# Fitting a minibinder to a glutathione S-transferase surface

How does a small protein cover an oily surface while accommodating the charges around it? That is the problem posed by this glutathione S-transferase family protein from Acinetobacter, whose helices present hydrophobic side chains among glutamates, lysines and arginine.

Target sequence: QKQQFKPTKPQDLQQYIYWMHYAEGSLMPLLVMTLVMNNVNKHVPWLIQPVAKKITEGVKANFVRPRMKDHISFLENYLAEHEYFAGDFSFADIQMSFPLEALQSRLQGKYPNIQAFLHRIQQRPAFQKAKQKGMGSNERNCADI

Starting 64-residue minibinder: SAKEILKKSSEIAEKNPKLPFFKKHVDMLLFEIEEAGLDDDEDVSYYIPFNPQHRLFIFLFLLN

A model of the two together, with the target as the first chain:
Amino acid sequence: QKQQFKPTKPQDLQQYIYWMHYAEGSLMPLLVMTLVMNNVNKHVPWLIQPVAKKITEGVKANFVRPRMKDHISFLENYLAEHEYFAGDFSFADIQMSFPLEALQSRLQGKYPNIQAFLHRIQQRPAFQKAKQKGMGSNERNCADI
Amino acid sequence: SAKEILKKSSEIAEKNPKLPFFKKHVDMLLFEIEEAGLDDDEDVSYYIPFNPQHRLFIFLFLLN
Repeated sequence: QKQQFKPTKPQDLQQYIYWMHYAEGSLMPLLVMTLVMNNVNKHVPWLIQPVAKKITEGVKANFVRPRMKDHISFLENYLAEHEYFAGDFSFADIQMSFPLEALQSRLQGKYPNIQAFLHRIQQRPAFQKAKQKGMGSNERNCADI
Repeated sequence: SAKEILKKSSEIAEKNPKLPFFKKHVDMLLFEIEEAGLDDDEDVSYYIPFNPQHRLFIFLFLLN
């Protein structure tokens, strides 16, 4: 029962630790950086807005998006051979699902293994309960990041 | 305790209409913990090393 959230086999435990840190250390910072750039654009005076927009769009286009694309490609290849990130379903899958779900609209039918993974997460009773409890939730808010 | 932090994060997110995506994630964690029978705070704290309050604070700051 408790093993469903943390693997006990050594190789699965190594993957669990890796992916827990990957979600928070590799994916989330790129999402946060996008949020920061968008926030800058919201709050600059009109006189400098064209310059600020050019800078923030440059950061997103030349730094964030290429790195995110590399991560997505890496994860797509990994999920081609793995149903979940660390063997059986674990906390690592929940942690990875957050940034991947935030990016889901940008995948536009590409990356079928990531899409299948997200579908498996979304079919879980806990996910469906959380979705129903948050009736009226706007998943587009995260996509505006 | 991780479980108490998750419950507080869900309550704060419920009051902000711009955080429904974050709330869904926190509530899913809570329901998964419940369904797995991990109601003991010591067990949950051992398995969830990340602090969802940091994510909540960041999103509240950046969305407003």

Every structure and binding outcome here is computed, and nothing is measured. Each variant makes replacements in the binder and is compared with the incumbent, the best design so far.

## 1. What do P20R, K24P and F31I do together?

Prediction: affinity falls. All three sit in helix 2. Proline gives up the binder's K24 salt bridge to target E101 and may distort the helix, a likely cost. Isoleucine no longer reaches target K133, while position 20 still only grazes the surface.

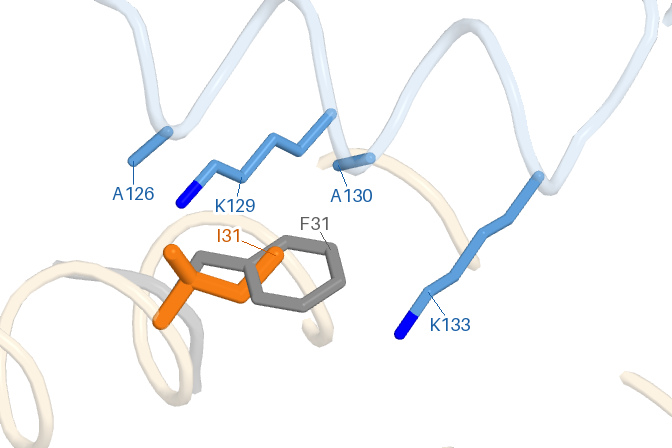
F31I beside target A126, K129, A130 and K133, with the old side chain gray, the new one orange and target residues blue. These views use one predicted model apiece and draw its polar contacts as dashes; the text goes by what most predictions agree on, which may be fewer bonds.

## 2. How do L38F and I58N fare?

Prediction: affinity falls. The loop phenylalanine gains contact with target K2 and F5, but in helix 4, asparagine loses isoleucine's hold on target V32. Trading that hydrophobic contact for a polar group probably outweighs the gain.

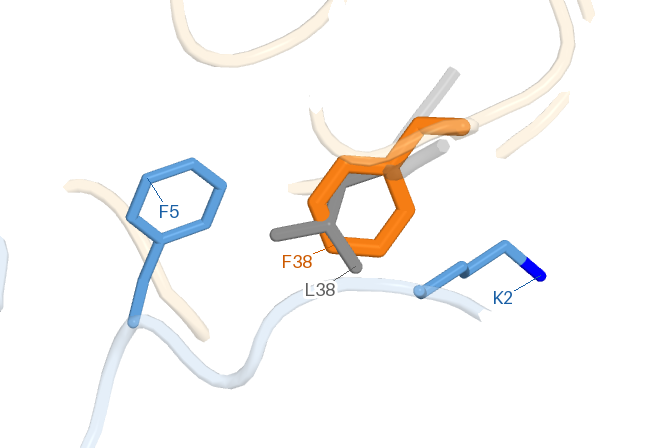
L38F with target K2 and F5.

## 3. What follows from P20A and F31Y?

Prediction: affinity rises, and both replacements are kept. Tyrosine preserves the ring against target A126, K129 and A130, while alanine only brushes the target. The contacts offer no clear explanation for the gain.

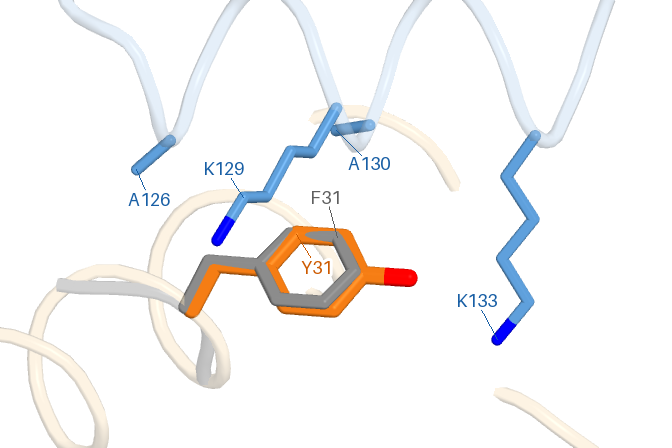
F31Y with target A126, K129, A130 and K133.

## 4. What about F21V, L38F and P49M?

Prediction: affinity falls sharply, and no reliable complex emerges. In the incumbent, binder F21 rests on target F98, E101 and A102, L38 on target F91, and P49 on target M20. Valine may be too small to replace the ring, though any of the three could contribute.

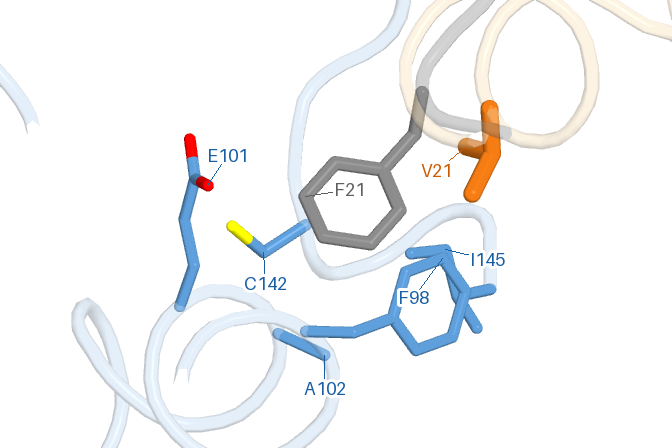
F21V, laid onto the earlier pose, with target F98, E101 and A102.

## 5. Where do K18S, F22Y and Y31K lead?

Prediction: affinity drops steeply, with no dependable placement. Binder K18 and F22 contribute little contact beforehand. That casts suspicion on Y31K, which removes a ring and puts positive charge near target K129.

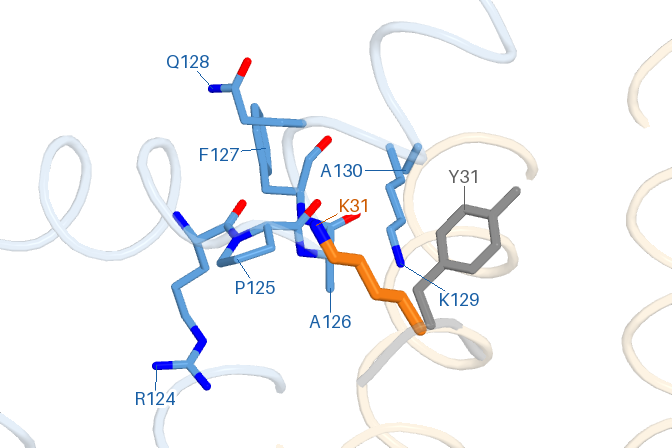
Y31K, laid onto the earlier pose, with target A126, K129 and A130.

## 6. What happens with D27E, M28V and A36S?

Prediction: affinity falls. In helix 2, glutamate keeps the salt bridge to target K133, and serine adds contact with target Q3. Valine retains target F127 but loses I121 and A126, suggesting that it underfills this hydrophobic patch.

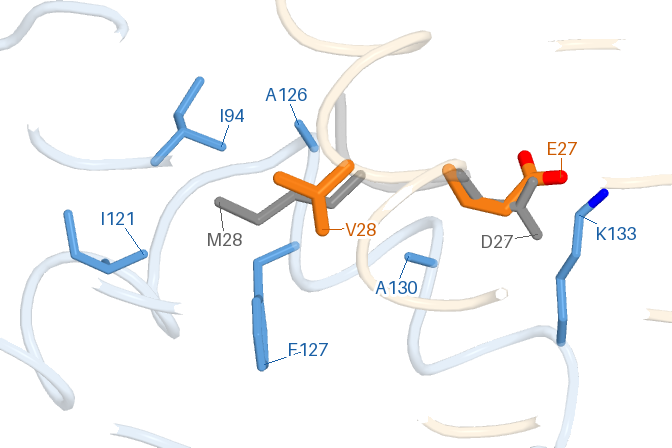
M28V and D27E with target I121, A126, F127 and K133.

## 7. How do F22R, Y46P and N64Y compare?

Prediction: affinity falls sharply, and the binder's position becomes uncertain. Proline removes the binder's Y46 hydrogen bond to target K6 and may disrupt helix 3. Binder F22 and N64 only skim the target, though losing the F22 ring could disturb the fold.

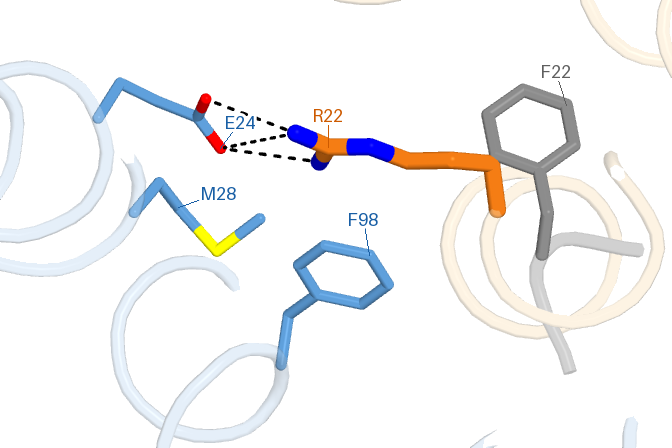
F22R with target E24, M28 and F98.

## 8. What does F50K do alone?

Prediction: affinity is essentially unchanged, and the incumbent stays. The helix 3 ring lies against target H21 and E24, whereas lysine finds no lasting partner. That contact appears dispensable.

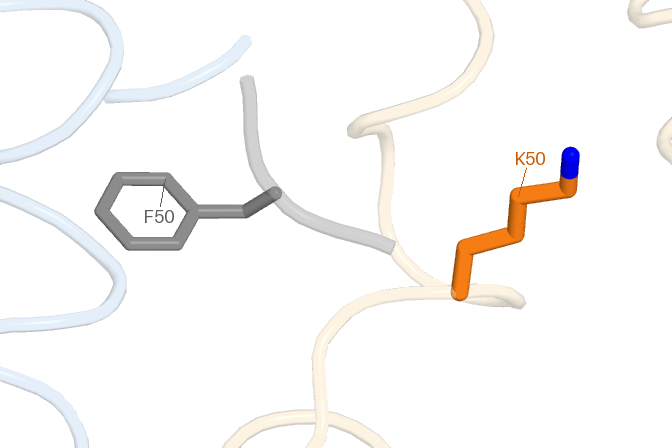
F50K, with the old binder laid onto the new pose and no target residue near enough to draw.

## 9. What comes of A20G with L38F?

Prediction: affinity holds about level, so neither is kept. The loop residue swaps target F91 for K2 and F5, and position 20 remains peripheral. Phenylalanine at 38 thus seems tolerable, pointing to its companions in variants 2 and 4.

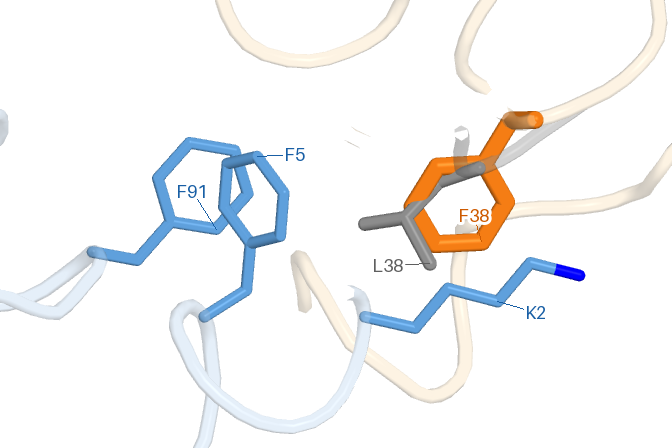
L38F with target K2, F5 and F91.

## 10. What is the effect of D43E and F61M?

Prediction: affinity rises, giving a new incumbent. Neither old residue has a steady contact. The longer glutamate in helix 3 reaches target K6 and F91, and methionine in helix 4 grazes target L35. The pose also shifts, bringing binder I48 to target F98 and binder N51 and Q53 to target E24, so the benefit may be distributed.

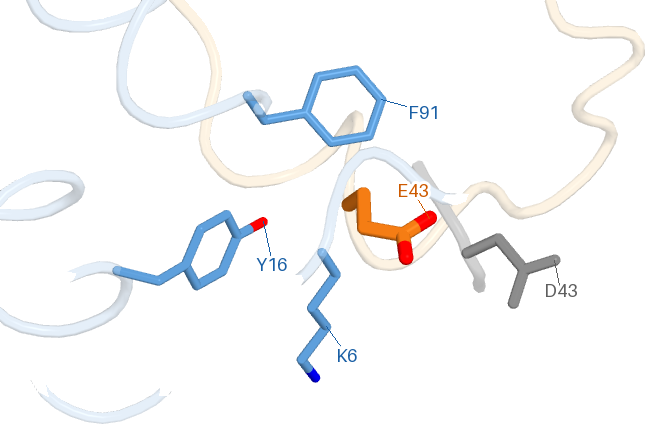
D43E with target K6, Y16 and F91, the old binder laid onto the new pose.

## 11. How does the pair Q53R and F57W perform?

Prediction: affinity falls. In helix 4, binder Q53 makes a backbone hydrogen bond to target E24, and binder F57 nestles against target M28, L31, L35 and F98. Neither replacement holds a steady contact, perhaps because the larger side chains do not fit.

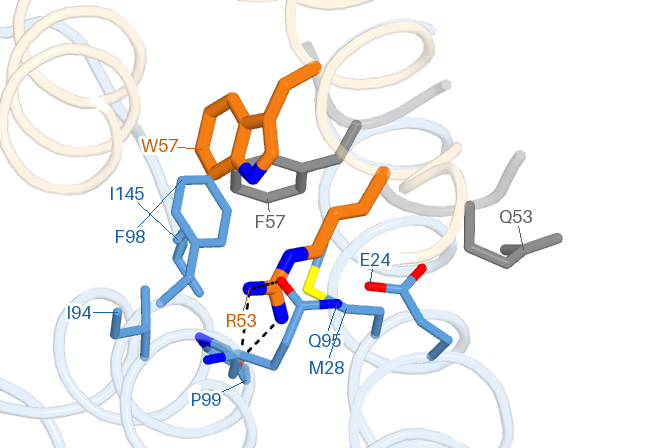
F57W and Q53R with target E24, M28 and F98.

## 12. And E42V with L63K?

Prediction: affinity falls. Valine in helix 3 gains target F91, but lysine in helix 4 loosens leucine's contact with target N39. The salt bridge from binder D27 to target K133 also disappears. The cause is hard to assign.

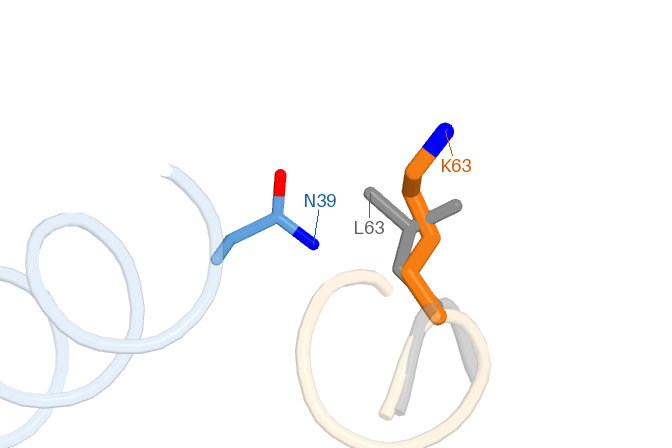
L63K with target N39.

## 13. What do M28F, E43Y and P49V bring?

Prediction: affinity rises, and all three carry forward. Phenylalanine adds target I94 and I121 to methionine's A126 and F127, plausibly filling the patch better. Tyrosine lies against target M20 and F91 and hydrogen-bonds to Q95, while position 49 stays out of contact. The binder's D27 salt bridge is lost here too, so it seems inessential.

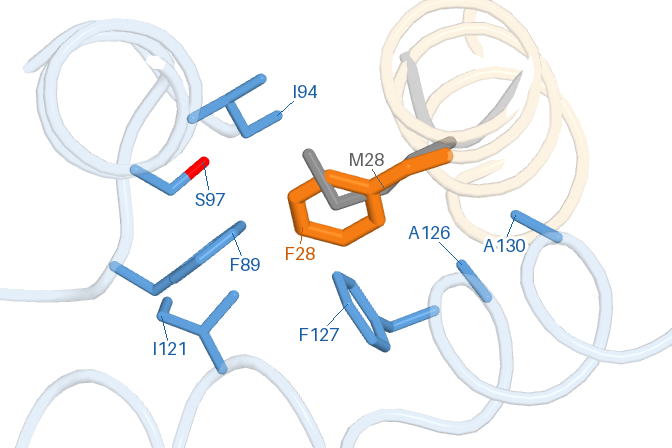
M28F with target I94, I121, A126 and F127.

## 14. What does H54K do by itself?

Prediction: affinity rises, and the variant becomes the incumbent. This helix 4 lysine keeps contact with target M28 and F98 but surrenders histidine's hydrogen bonds to target E24. Binder I48 gains target M20 and F91, and binder M61 settles against target L35. Better surrounding packing may explain the gain, as no salt bridge to the lysine appears.

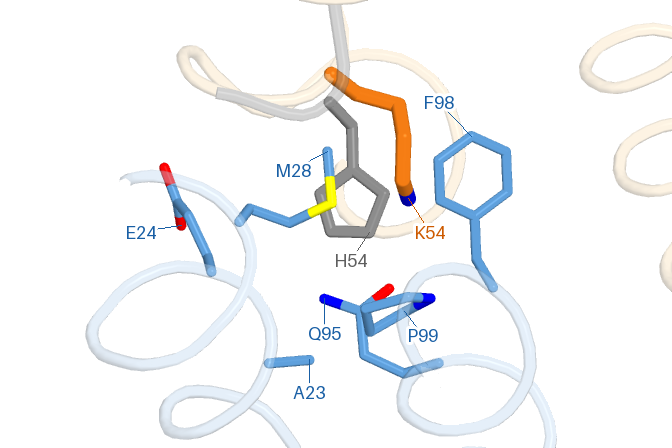
H54K with target E24, M28 and F98.

## 15. What results from Y31S and E32D?

Prediction: affinity plunges, leaving no credible pose. In the incumbent, binder Y31 covers target A126, K129 and A130 and hydrogen-bonds to K133. Binder E32 lies along target F5, F89 and I94 and forms a salt bridge with R124. Both replacements are shorter, so lost reach is a plausible cause.

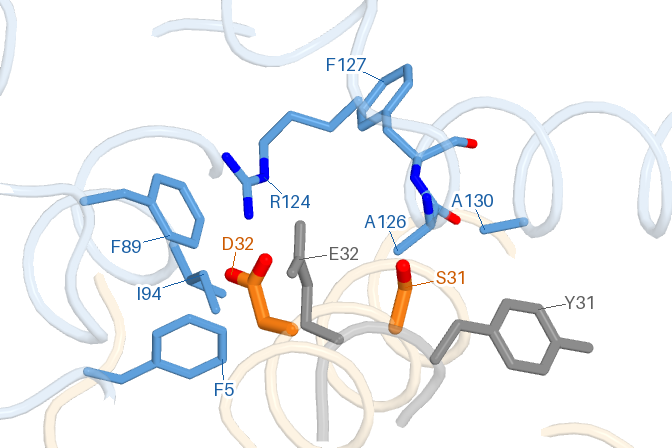
E32D and Y31S, laid onto the earlier pose, with target F5, R124, A126 and A130.

## 16. How do F21M, L29I and E32M fare?

Prediction: affinity falls steeply, and the complex cannot be placed reliably. Helix 2 loses the ring against target F98 and the charge paired with target R124, while isoleucine reshapes leucine's contact with target F91 and I94. Hydrophobicity alone seems insufficient, although no replacement is isolated.

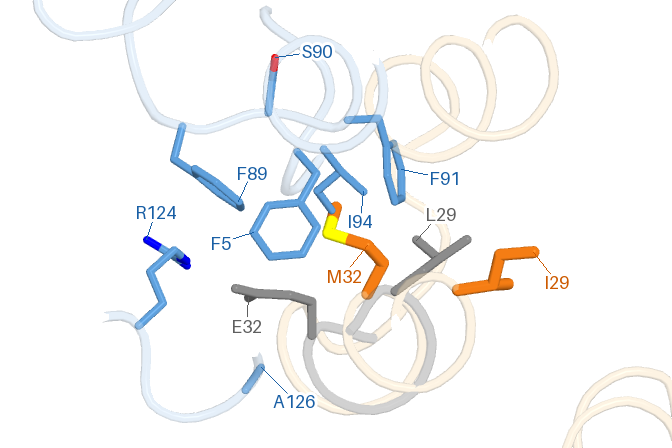
E32M and L29I, laid onto the earlier pose, with target F91, I94 and R124.

## What does this target want?

The best design is variant 14, carrying P20A, M28F, F31Y, D43Y, P49V, H54K and F61M. Its modelled interface is confident, and its predicted affinity is far above the start's.

Final sequence: SAKEILKKSSEIAEKNPKLAFFKKHVDFLLYEIEEAGLDDDEYVSYYIVFNPQKRLFIFLMLLN

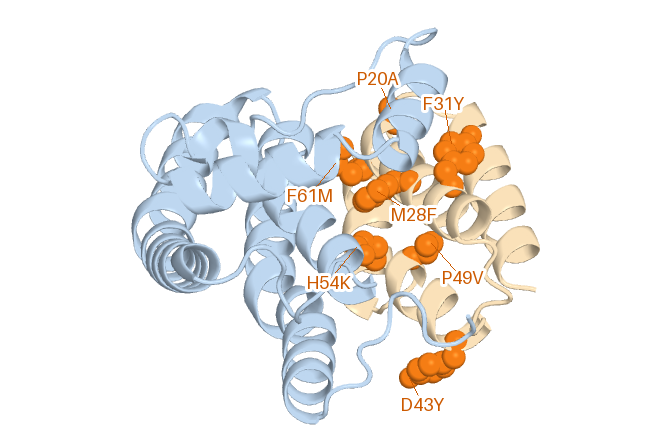
The final complex, with the target pale blue, the binder pale orange and changed side chains as orange spheres.

The predictions favor a helix 2 with aromatic rings at binder positions 21, 28 and 31 and leucine at 29, covering the target around I94, F98 and A126–A130. They also favor long charged side chains, binder K24 and E32, paired with target E101 and R124. In helix 4, they favor binder Q53, K54 and F57 around target M28, with L60 against target V32, L35 and V36. Binder positions 38 and 50 appear more forgiving.

Most of this evidence comes from combined replacements. With that caution, the predictions argue against shrinking the helix 2 rings, shortening or neutralizing binder E32, adding prolines at contacting helical positions, and enlarging binder Q53 and F57 together.